# Designing a nanobody against a bacterial DnaJ domain protein

The target is a bacterial heat shock protein, a DnaJ domain protein.

Target sequence: MHSFEKIMKAKSLLGLREKASLKEIKNKYKNLMKKWHPDKHKDNYEQATQMSMQINEAYKIILDYCNSYEYPLDEESIKKSTYTPEEWWHNKFGHNQHNI

Starting nanobody, numbered sequentially along the chain: QVQLQESGGGLVQAGGSLRLSCAASGRKSNFVLMGWYRQAPGKERELVATITLSESTIYADSVRGRFTIARDNAKNTVYLQMNSLNPEDTAVYYCNALPAEAVDDPDGFYWGQGTQVTVSS

The predicted pose of the binder on its target:
């Protein structure tokens, strides 16, 4: 596992928000690599190469963070994670009306 | 809006040293890339040094071993220590910085107005 500081810097380098799906992280990485590709920056080739290398390293750090995350797979946790908005509302507020 | 303010330029004799500073003011930002560029009369602006948020550095061949770029993230400031100066280092020195909010816009750099460095023989 990478350090807190490394993960926070990697988040900043990728321009990630406080929450992101793995799909969003991969899409952000692909778009950044397109925009910083050295071939698109002939007047600033070394700078673009440096940024591309940093984006790649940041992506590896974030993937390592995501890959080491332990998802709860008990029935209750899976049920909560798959609620529709209506089910989420009912579970959140309906219990206060019925089950206390 | 971010503003970059260079300081530390001036006149120095060959063989001397100067330290340039560039402080960012305005909104709070993490800068994923900061750098120093220079432009001598009649020449195109050229890269001098860059530093990433991870403190990875690049130097132009003409300054490698003589100049050191550093950053202080708490102050949002980038420095250029210039040692063993020679007359060919005479130029206007500009800093730039790319905030994390603009990481997907390679044209999203903020630039300072420049500081003159003059090296006399």
């Amino acid at each position: 596992m990478h350090s807190f500081e490394k993960i926070m810097k990697a988040k900043s380098l990728l321009g990630l928000r406080e929450k992101a799906s793995l799909k969003e992280i991969k899409n952000k990485y692909k778009n950044l690599m397109k925009k910083w590709h050295p071939d698109k920056h002939k007047d600033n080739y070394e700078q673009a190469t440096q940024m591309s290398m940093q984006i790649n390293e940041a992506y590896k750090i974030i993937l390592d963070y995501c890959n080491s995350y332990e998802y709860p797979l008990d029935e209750e946790s899976i049920k909560k994670s798959t609620y529709t908005p209506e089910e989420w509302w009912h579970n959140k507020f309906g219990h206060n009306q019925h089950n206390i | 809006q971010v503003q970059l303010q260079e300081s530390g330029g001036g006149l120095v004799q060959a063989g001397g040293s100067l330290r340039l500073s560039c402080a960012a003011s305005g909104r709070k930002s993490n800068f994923v890339l900061m750098g120093w560029y220079r432009q001598a009369p009649g020449k195109e602006r050229e890269l001098v040094a860059t530093i990433t948020l991870s403190e990875s550095t690049i130097y132009a061949d003409s300054v490698r071993g003589r100049f050191t770029i550093a950053r202080d993230n708490a102050k949002n400031t980038v420095y250029l220590q210039m040692n063993s100066l020679n007359p060919e280092d005479t130029a206007v020195y500009y800093c730039n910085a790319l905030p994390a909010e603009a990481v997907d816009d390679p044209d999203g750099f903020y630039w300072g107005q420049g500081t003159q460095v003059t090296v006399s023989s």

Every structure and binding outcome here is a computer prediction, with nothing measured at the bench.

## 1. Positions 50 and 96

Q: In the nanobody, T50 in CDR2 hydrogen-bonds to target Q50, and N96 in CDR3 grazes target Q47. What do T50→D and N96→R do?

A: Predicted affinity is much lower than for the starting design, and no reliable pose emerges. Placing charges against these neutral glutamines may disrupt the fit, though either substitution could be responsible.

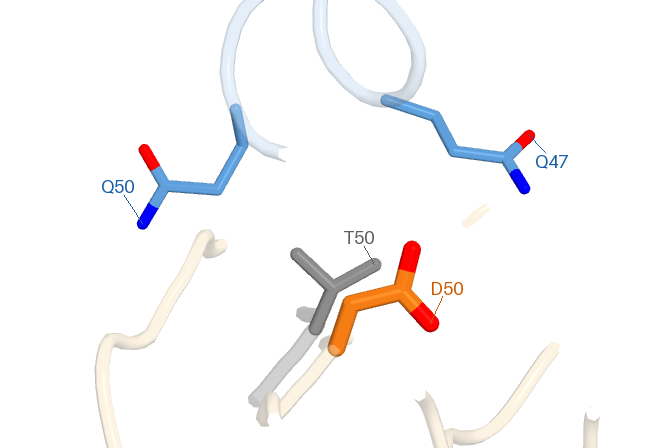
T50→D near Q47 and Q50, with the old side chain gray, the new one orange and target residues blue. These views use one predicted model apiece and draw its polar contacts as dashes; the text follows the consensus of the predictions, so the two can differ.

## 2. Positions 58 and 106

Q: I58 in CDR2 rests against target Q50, while P106 in CDR3 nestles against target K35, W36 and H41. How do I58→T and P106→H fare?

A: Predicted binding is far weaker, and the nanobody's placement is uncertain. Proline stiffens a loop and can stack against aromatic rings, so its removal is a plausible cause.

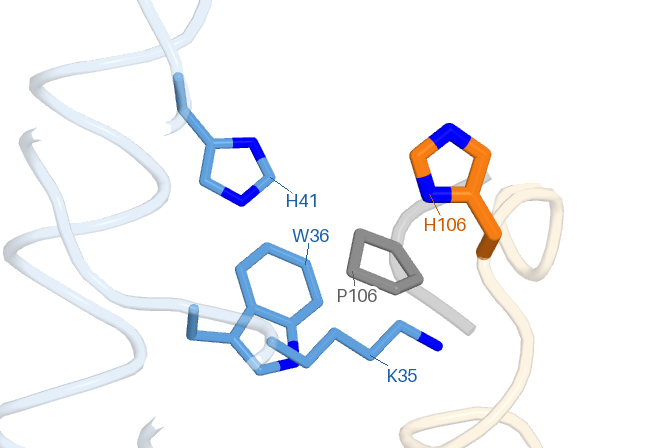
P106→H beside target K35, W36 and H41.

## 3. Positions 33 and 106

Q: L33 in CDR1 lies against target Q47, Q50 and M51. What if L33→F is paired with P106→Q, at the proline touching target W36?

A: This variant underperforms badly in silico and yields no dependable complex. Phenylalanine may fit the leucine's space poorly, and flexible glutamine cannot mimic a proline ring.

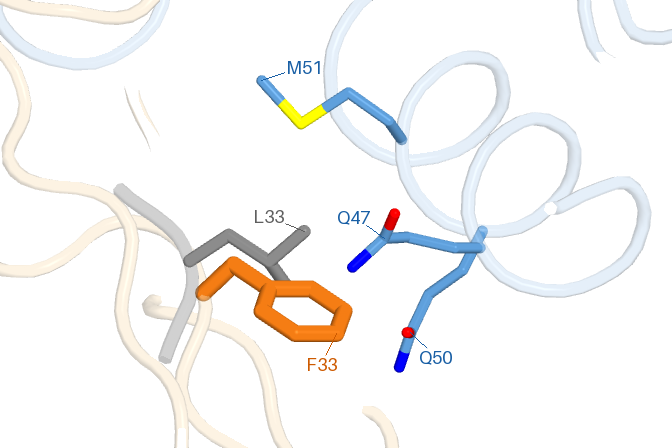
L33→F among target Q47, Q50 and M51.

## 4. Positions 32 and 53

Q: V32 in CDR1 contacts target L13, and L53 in CDR2 leans on target K9. What follows from V32→P with L53→S?

A: Predicted binding is reduced, and the pose is unresolved. Serine may be too short to reach along the lysine, but its effect cannot be separated from the proline's.

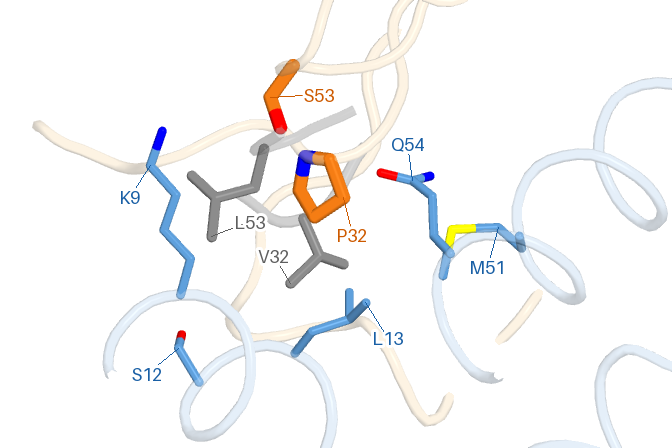
V32→P and L53→S, with target K9, S12, L13, M51 and Q54.

## 5. Positions 50 and 53

Q: T50→V replaces a hydrogen-bond partner of target Q50, and L53→N alters the contact with target K9. How does the pair do?

A: Predicted affinity is sharply lower, with no trustworthy pose. Valine has roughly threonine's shape without its hydroxyl, which suggests that the hydrogen bond matters. The shorter asparagine may also contribute.

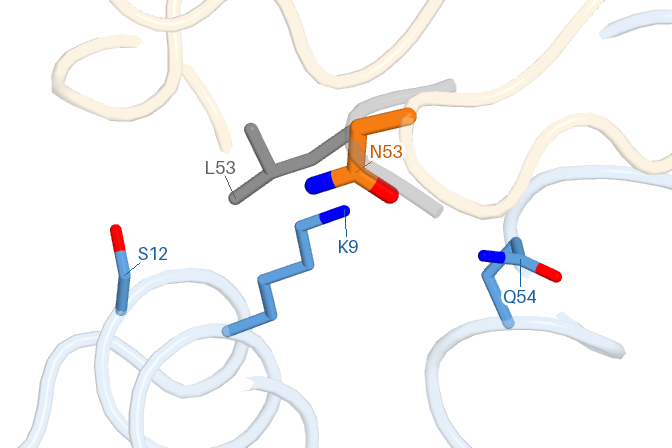
L53→N near target K9, S12 and Q54.

## 6. Positions 30 and 106

Q: N30 in CDR1 only brushes target S12, whereas P106 sits against target K35, W36 and H41. What about N30→L with P106→Q?

A: Predicted binding is weaker, and the complex cannot be placed with confidence. Replacing P106 has now accompanied a setback alongside different companion substitutions, strengthening the suspicion that its ring is needed.

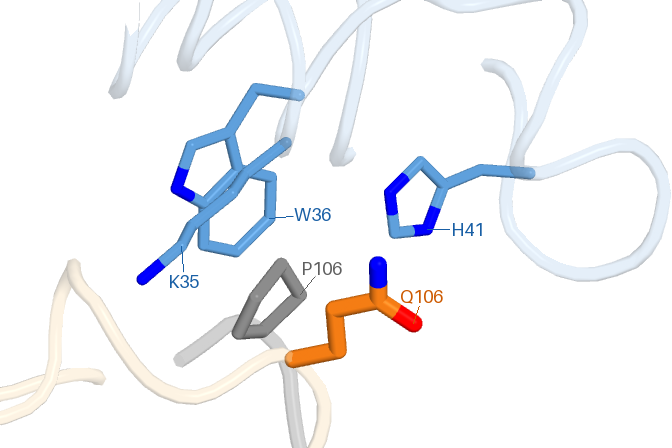
P106→Q next to target K35, W36 and H41.

## 7. Positions 52 and 104

Q: T52 in CDR2 touches target Q50 and Q54. D104 in CDR3 forms a salt bridge with target K28 and a backbone hydrogen bond to target K35. What happens with T52→R and D104→G?

A: Predicted binding is greatly reduced, leaving no credible pose. Arginine may be too long for the space against the target helix. Glycine also gives up the salt bridge, at an unknown cost.

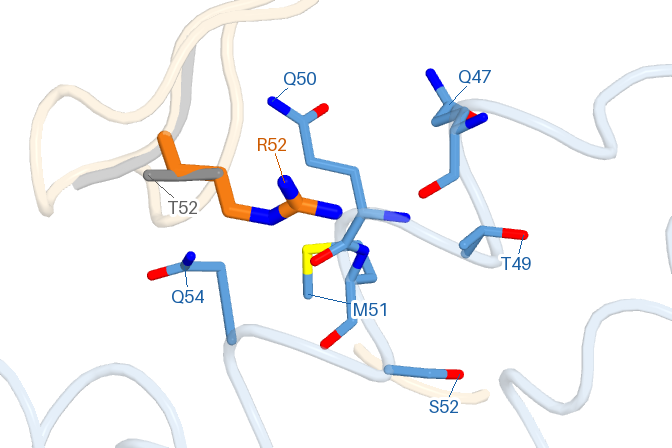
T52→R overlaid on the earlier design's pose, near target Q50, M51 and Q54.

## 8. Positions 33 and 57

Q: L33 spans target Q47, Q50 and M51, while T57 in CDR2 hardly reaches target Q50. How do L33→P and T57→V compare?

A: Predicted binding is essentially unchanged, so the starting design remains the running best. P33 retains only the M51 contact, and V57 stays peripheral. Elsewhere, framework Y37 gains a hydrogen bond to target N44, and binder T50 packs against and hydrogen-bonds to target Q47. These gains may offset the lost packing.

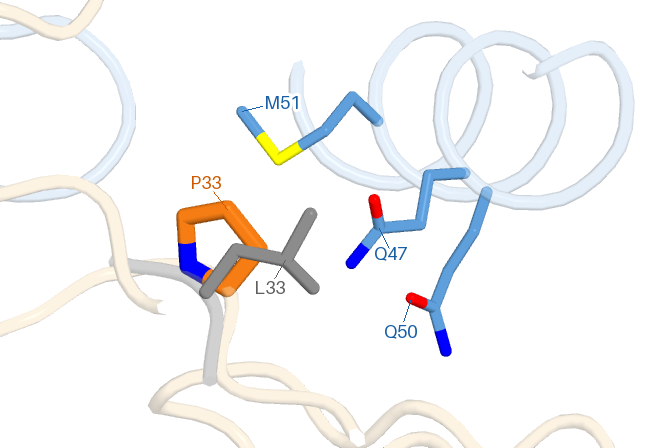
L33→P alongside target Q47, Q50 and M51.

## 9. Positions 32 and 33

Q: Binder V32 and L33 cover a patch that includes target L13 and M51. What comes of V32→Y with L33→Q?

A: Much weaker binding is predicted, without a convincing pose. A bulky tyrosine and a polar glutamine probably suit this greasy patch less well than compact, nonpolar side chains.

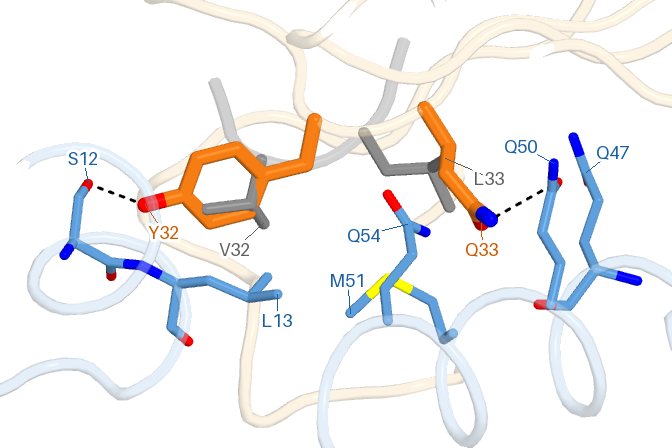
V32→Y and L33→Q, with target L13, Q47, Q50 and M51.

## 10. Positions 53 and 98

Q: L53 meets target K9, and L98 in CDR3 presses on target W36. What is the effect of L53→F with L98→V?

A: The variant heavily underperforms in silico, and its docking is uncertain. Valine may fall short of the tryptophan, or the rigid phenyl ring may sit awkwardly by the lysine.

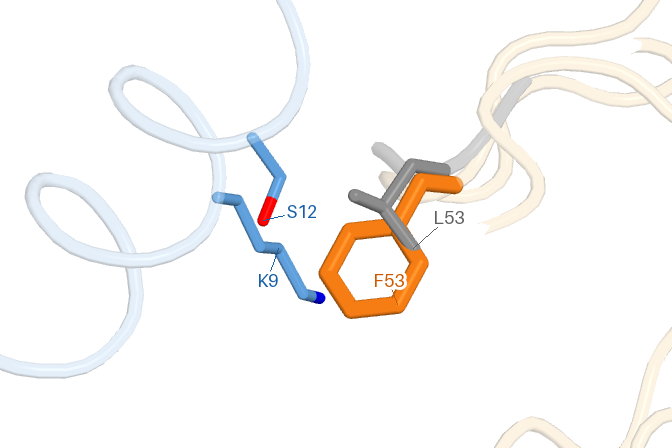
L53→F superimposed on the earlier design's pose, near target K9 and S12.

## 11. Positions 33 and 52

Q: L33 and T52 both touch target Q50, with L33 also reaching target Q47 and M51, and T52 reaching target Q54. What do L33→F and T52→I do?

A: Predicted affinity is lower. F33 loses Q47, I52 loses Q50, and binder S56 loses its backbone hydrogen bond to Q50. Binder L53 gains a backbone hydrogen bond to target K9, apparently too little compensation. The larger side chains may nudge CDR2 away from Q50.

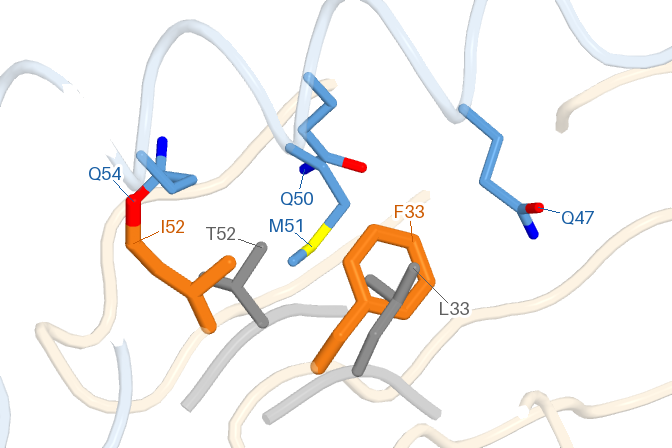
L33→F and T52→I against target Q47, Q50, M51 and Q54.

## 12. Positions 96 and 104

Q: N96 skims target Q47, and D104 pairs with target K28 while bonding to target K35 through the backbone. How do N96→D and D104→H fare?

A: Predicted binding is far weaker, and no clear pose results. The aspartate may bring an unpaired charge to the interface, or histidine may crowd the CDR3 loop.

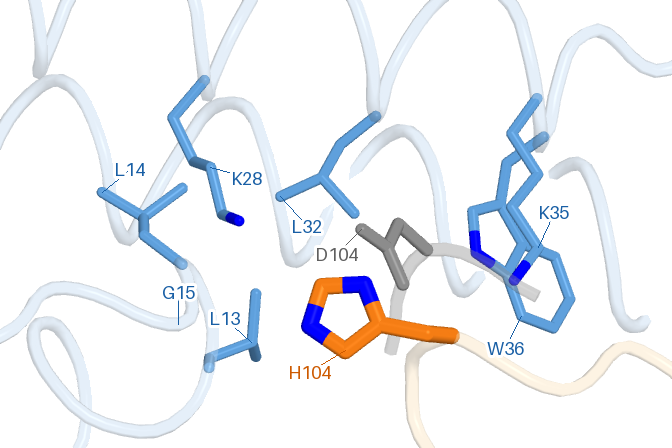
D104→H near target K28, L32, K35 and W36.

## 13. Positions 32 and 58

Q: V32 touches target L13, and I58 touches target Q50. What happens with V32→P and I58→K?

A: Predicted binding is improved, and this variant becomes the running best. P32 keeps L13, adds target M51 and makes a backbone hydrogen bond to target Q54. K58 still lies against Q50. Binder Y37 gains a hydrogen bond to target N44 and binder T50 engages target Q47, although binder V103 leaves target L32.

Proline may shape CDR1 to fit the patch, but the substitutions share the credit. Since V32→P also appeared in variant 4, the serine there now looks the likelier problem.

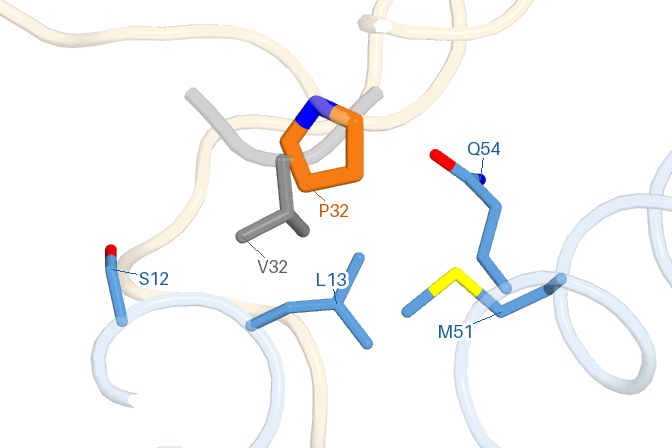
V32→P with target S12, L13, M51 and Q54.

## 14. Positions 30 and 57

Q: N30 and T57 make only glancing contact with target S12 and Q50, respectively. What do N30→F and T57→A bring?

A: Predicted affinity is higher, and both substitutions carry forward into the new running best. F30 settles against target K9 and S12, binder V103 picks up target L13, and A57 remains marginal. The ring probably adds useful surface along the lysine's hydrocarbon stem, though it is not tested alone.

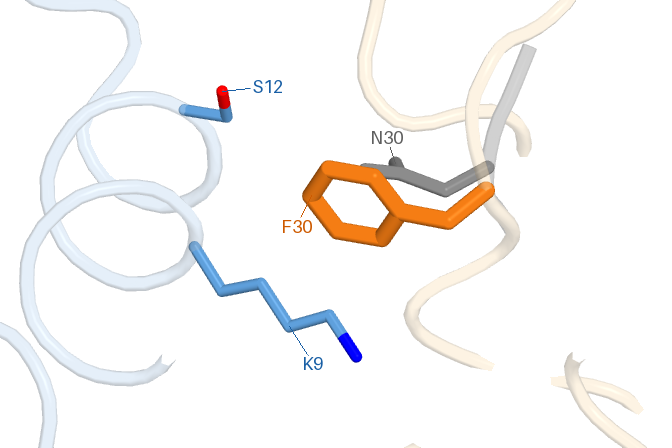
N30→F beside target K9 and S12.

## 15. Positions 53 and 104

Q: In the running best, L53 rests on target K9 and has a backbone hydrogen bond to target Q54. D104 now holds only its backbone bond to target K35. What about L53→E with D104→G?

A: This variant outperforms the running best in silico and takes its place. E53 keeps the packing on K9 and adds a salt bridge, though the Q54 bond disappears. G104 preserves the K35 bond, which needs no side chain. Binder V103 regains target L32, while binder L98 loses a contact with target M51.

Glutamate plausibly offers both reach and a complementary charge, a combination that serine, asparagine and phenylalanine lack. Glycine's presence here also points toward arginine as the trouble in variant 7.

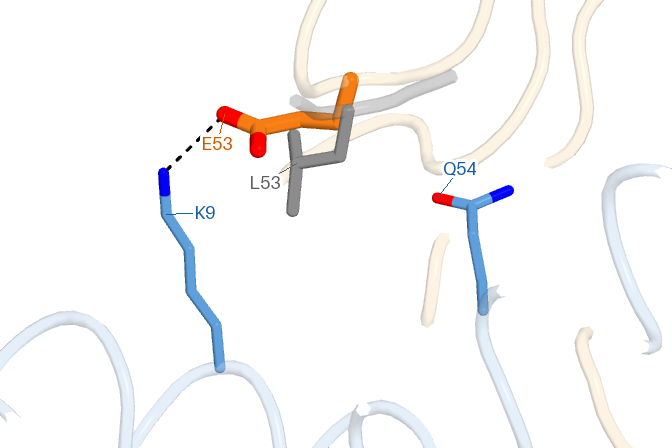
L53→E near target K9 and Q54.

## 16. Positions 33 and 50

Q: L33 contacts target Q47, Q50 and M51. T50 now lies against target E46, Q47 and Q50, hydrogen-bonding to both glutamines. What follows from L33→F and T50→I?

A: Predicted binding is severely reduced. F33 keeps the leucine's partners, but I50 cannot make the hydroxyl's hydrogen bonds and touches only E46 and Q47. Binder S56 and K58 also let go of target Q50. Losing this network around the glutamines is the likely cause.

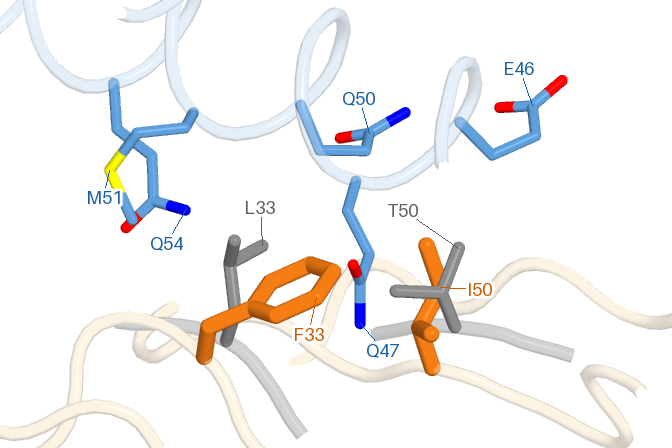
T50→I and L33→F among target E46, Q47, Q50, M51 and Q54.

## 17. Positions 28 and 56

Q: The nanobody's own K28, in CDR1, has no consistent target contact, and S56 in CDR2 makes a backbone hydrogen bond to target Q50. What do K28→I and S56→N do?

A: Predicted affinity is about the same, so neither is kept. I28 finds no lasting partner, and N56 retains the backbone bond. Neither side chain seems to matter much to the interface.

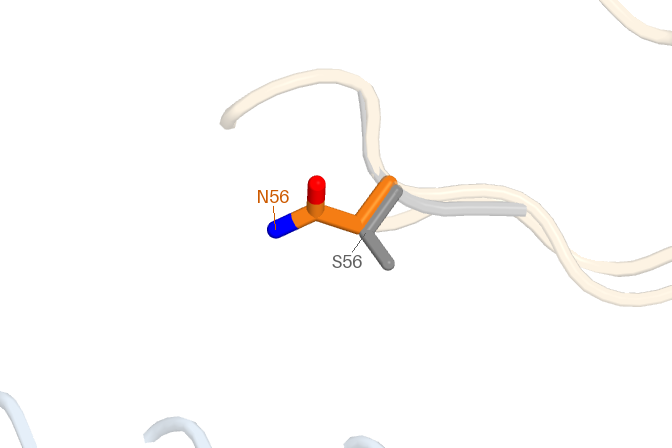
S56→N, with no target residue near enough to be drawn.

## 18. Positions 50 and 100

Q: T50 bonds to target Q47 and Q50, while A100 in CDR3 just grazes target S12. How do T50→R and A100→S perform?

A: Predicted affinity is far lower, with no reliable placement. Arginine could in principle pair with target E46, but it is probably too large for threonine's slot. The serine is a milder change and a less likely cause.

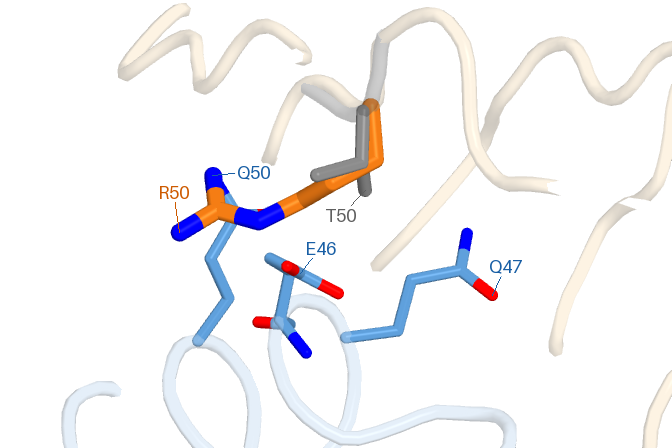
T50→R overlaid on the earlier design's pose, with target E46, Q47 and Q50.

## 19. Positions 30 and 50

Q: F30 lies along target K9, and T50 hydrogen-bonds to target Q47 and Q50. What results from F30→L with T50→V?

A: Predicted binding is much weaker, and the pose is again in doubt. Leucine offers less surface than the ring, and valine removes the hydroxyl. Every replacement of T50 has accompanied a large predicted loss, though always with a second substitution.

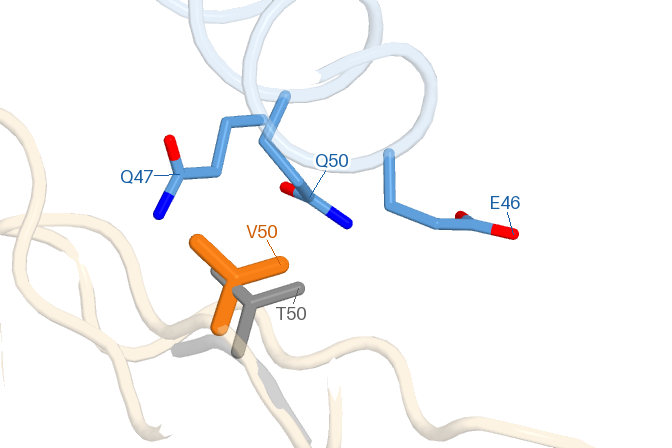
T50→V beside target E46, Q47 and Q50.

## What this target wants from a binder

The overall best is variant 15, which carries N30→F, V32→P, L53→E, T57→A, I58→K and D104→G. Its predicted binding is far stronger than the starting design's, and its interface is modelled with confidence.

Final sequence: QVQLQESGGGLVQAGGSLRLSCAASGRKSFFPLMGWYRQAPGKERELVATITESESAKYADSVRGRFTIARDNAKNTVYLQMNSLNPEDTAVYYCNALPAEAVGDPDGFYWGQGTQVTVSS

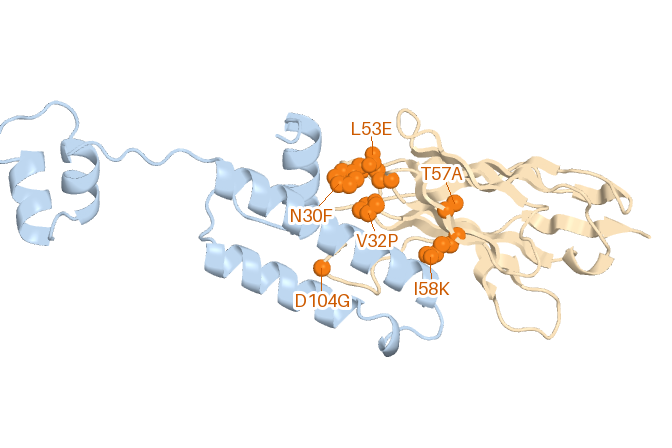
The final complex, with the target pale blue, the nanobody pale orange and side chains that differ from the start as orange spheres.

Around target Q47 and Q50, the predictions favor a small hydroxyl-bearing side chain at binder position 50. T50 is supported by hydrogen bonds from binder Y37, N96 and the S56 backbone, and by packing from T52 and K58.

Against target L13 and M51, they favor compact, nonpolar residues such as P32, L33 and V103. Target K9 appears best served by an aromatic ring at position 30 and glutamate at 53. Target W36 is covered by binder L98, V103, P106 and F109, while position 104 can make do with its backbone.

Because the substitutions come in pairs, individual effects remain inferences. With that caveat, the predictions favor leaving T50 and P106 alone, keeping charge away from position 96, and avoiding extra bulk at positions 32, 33 and 52.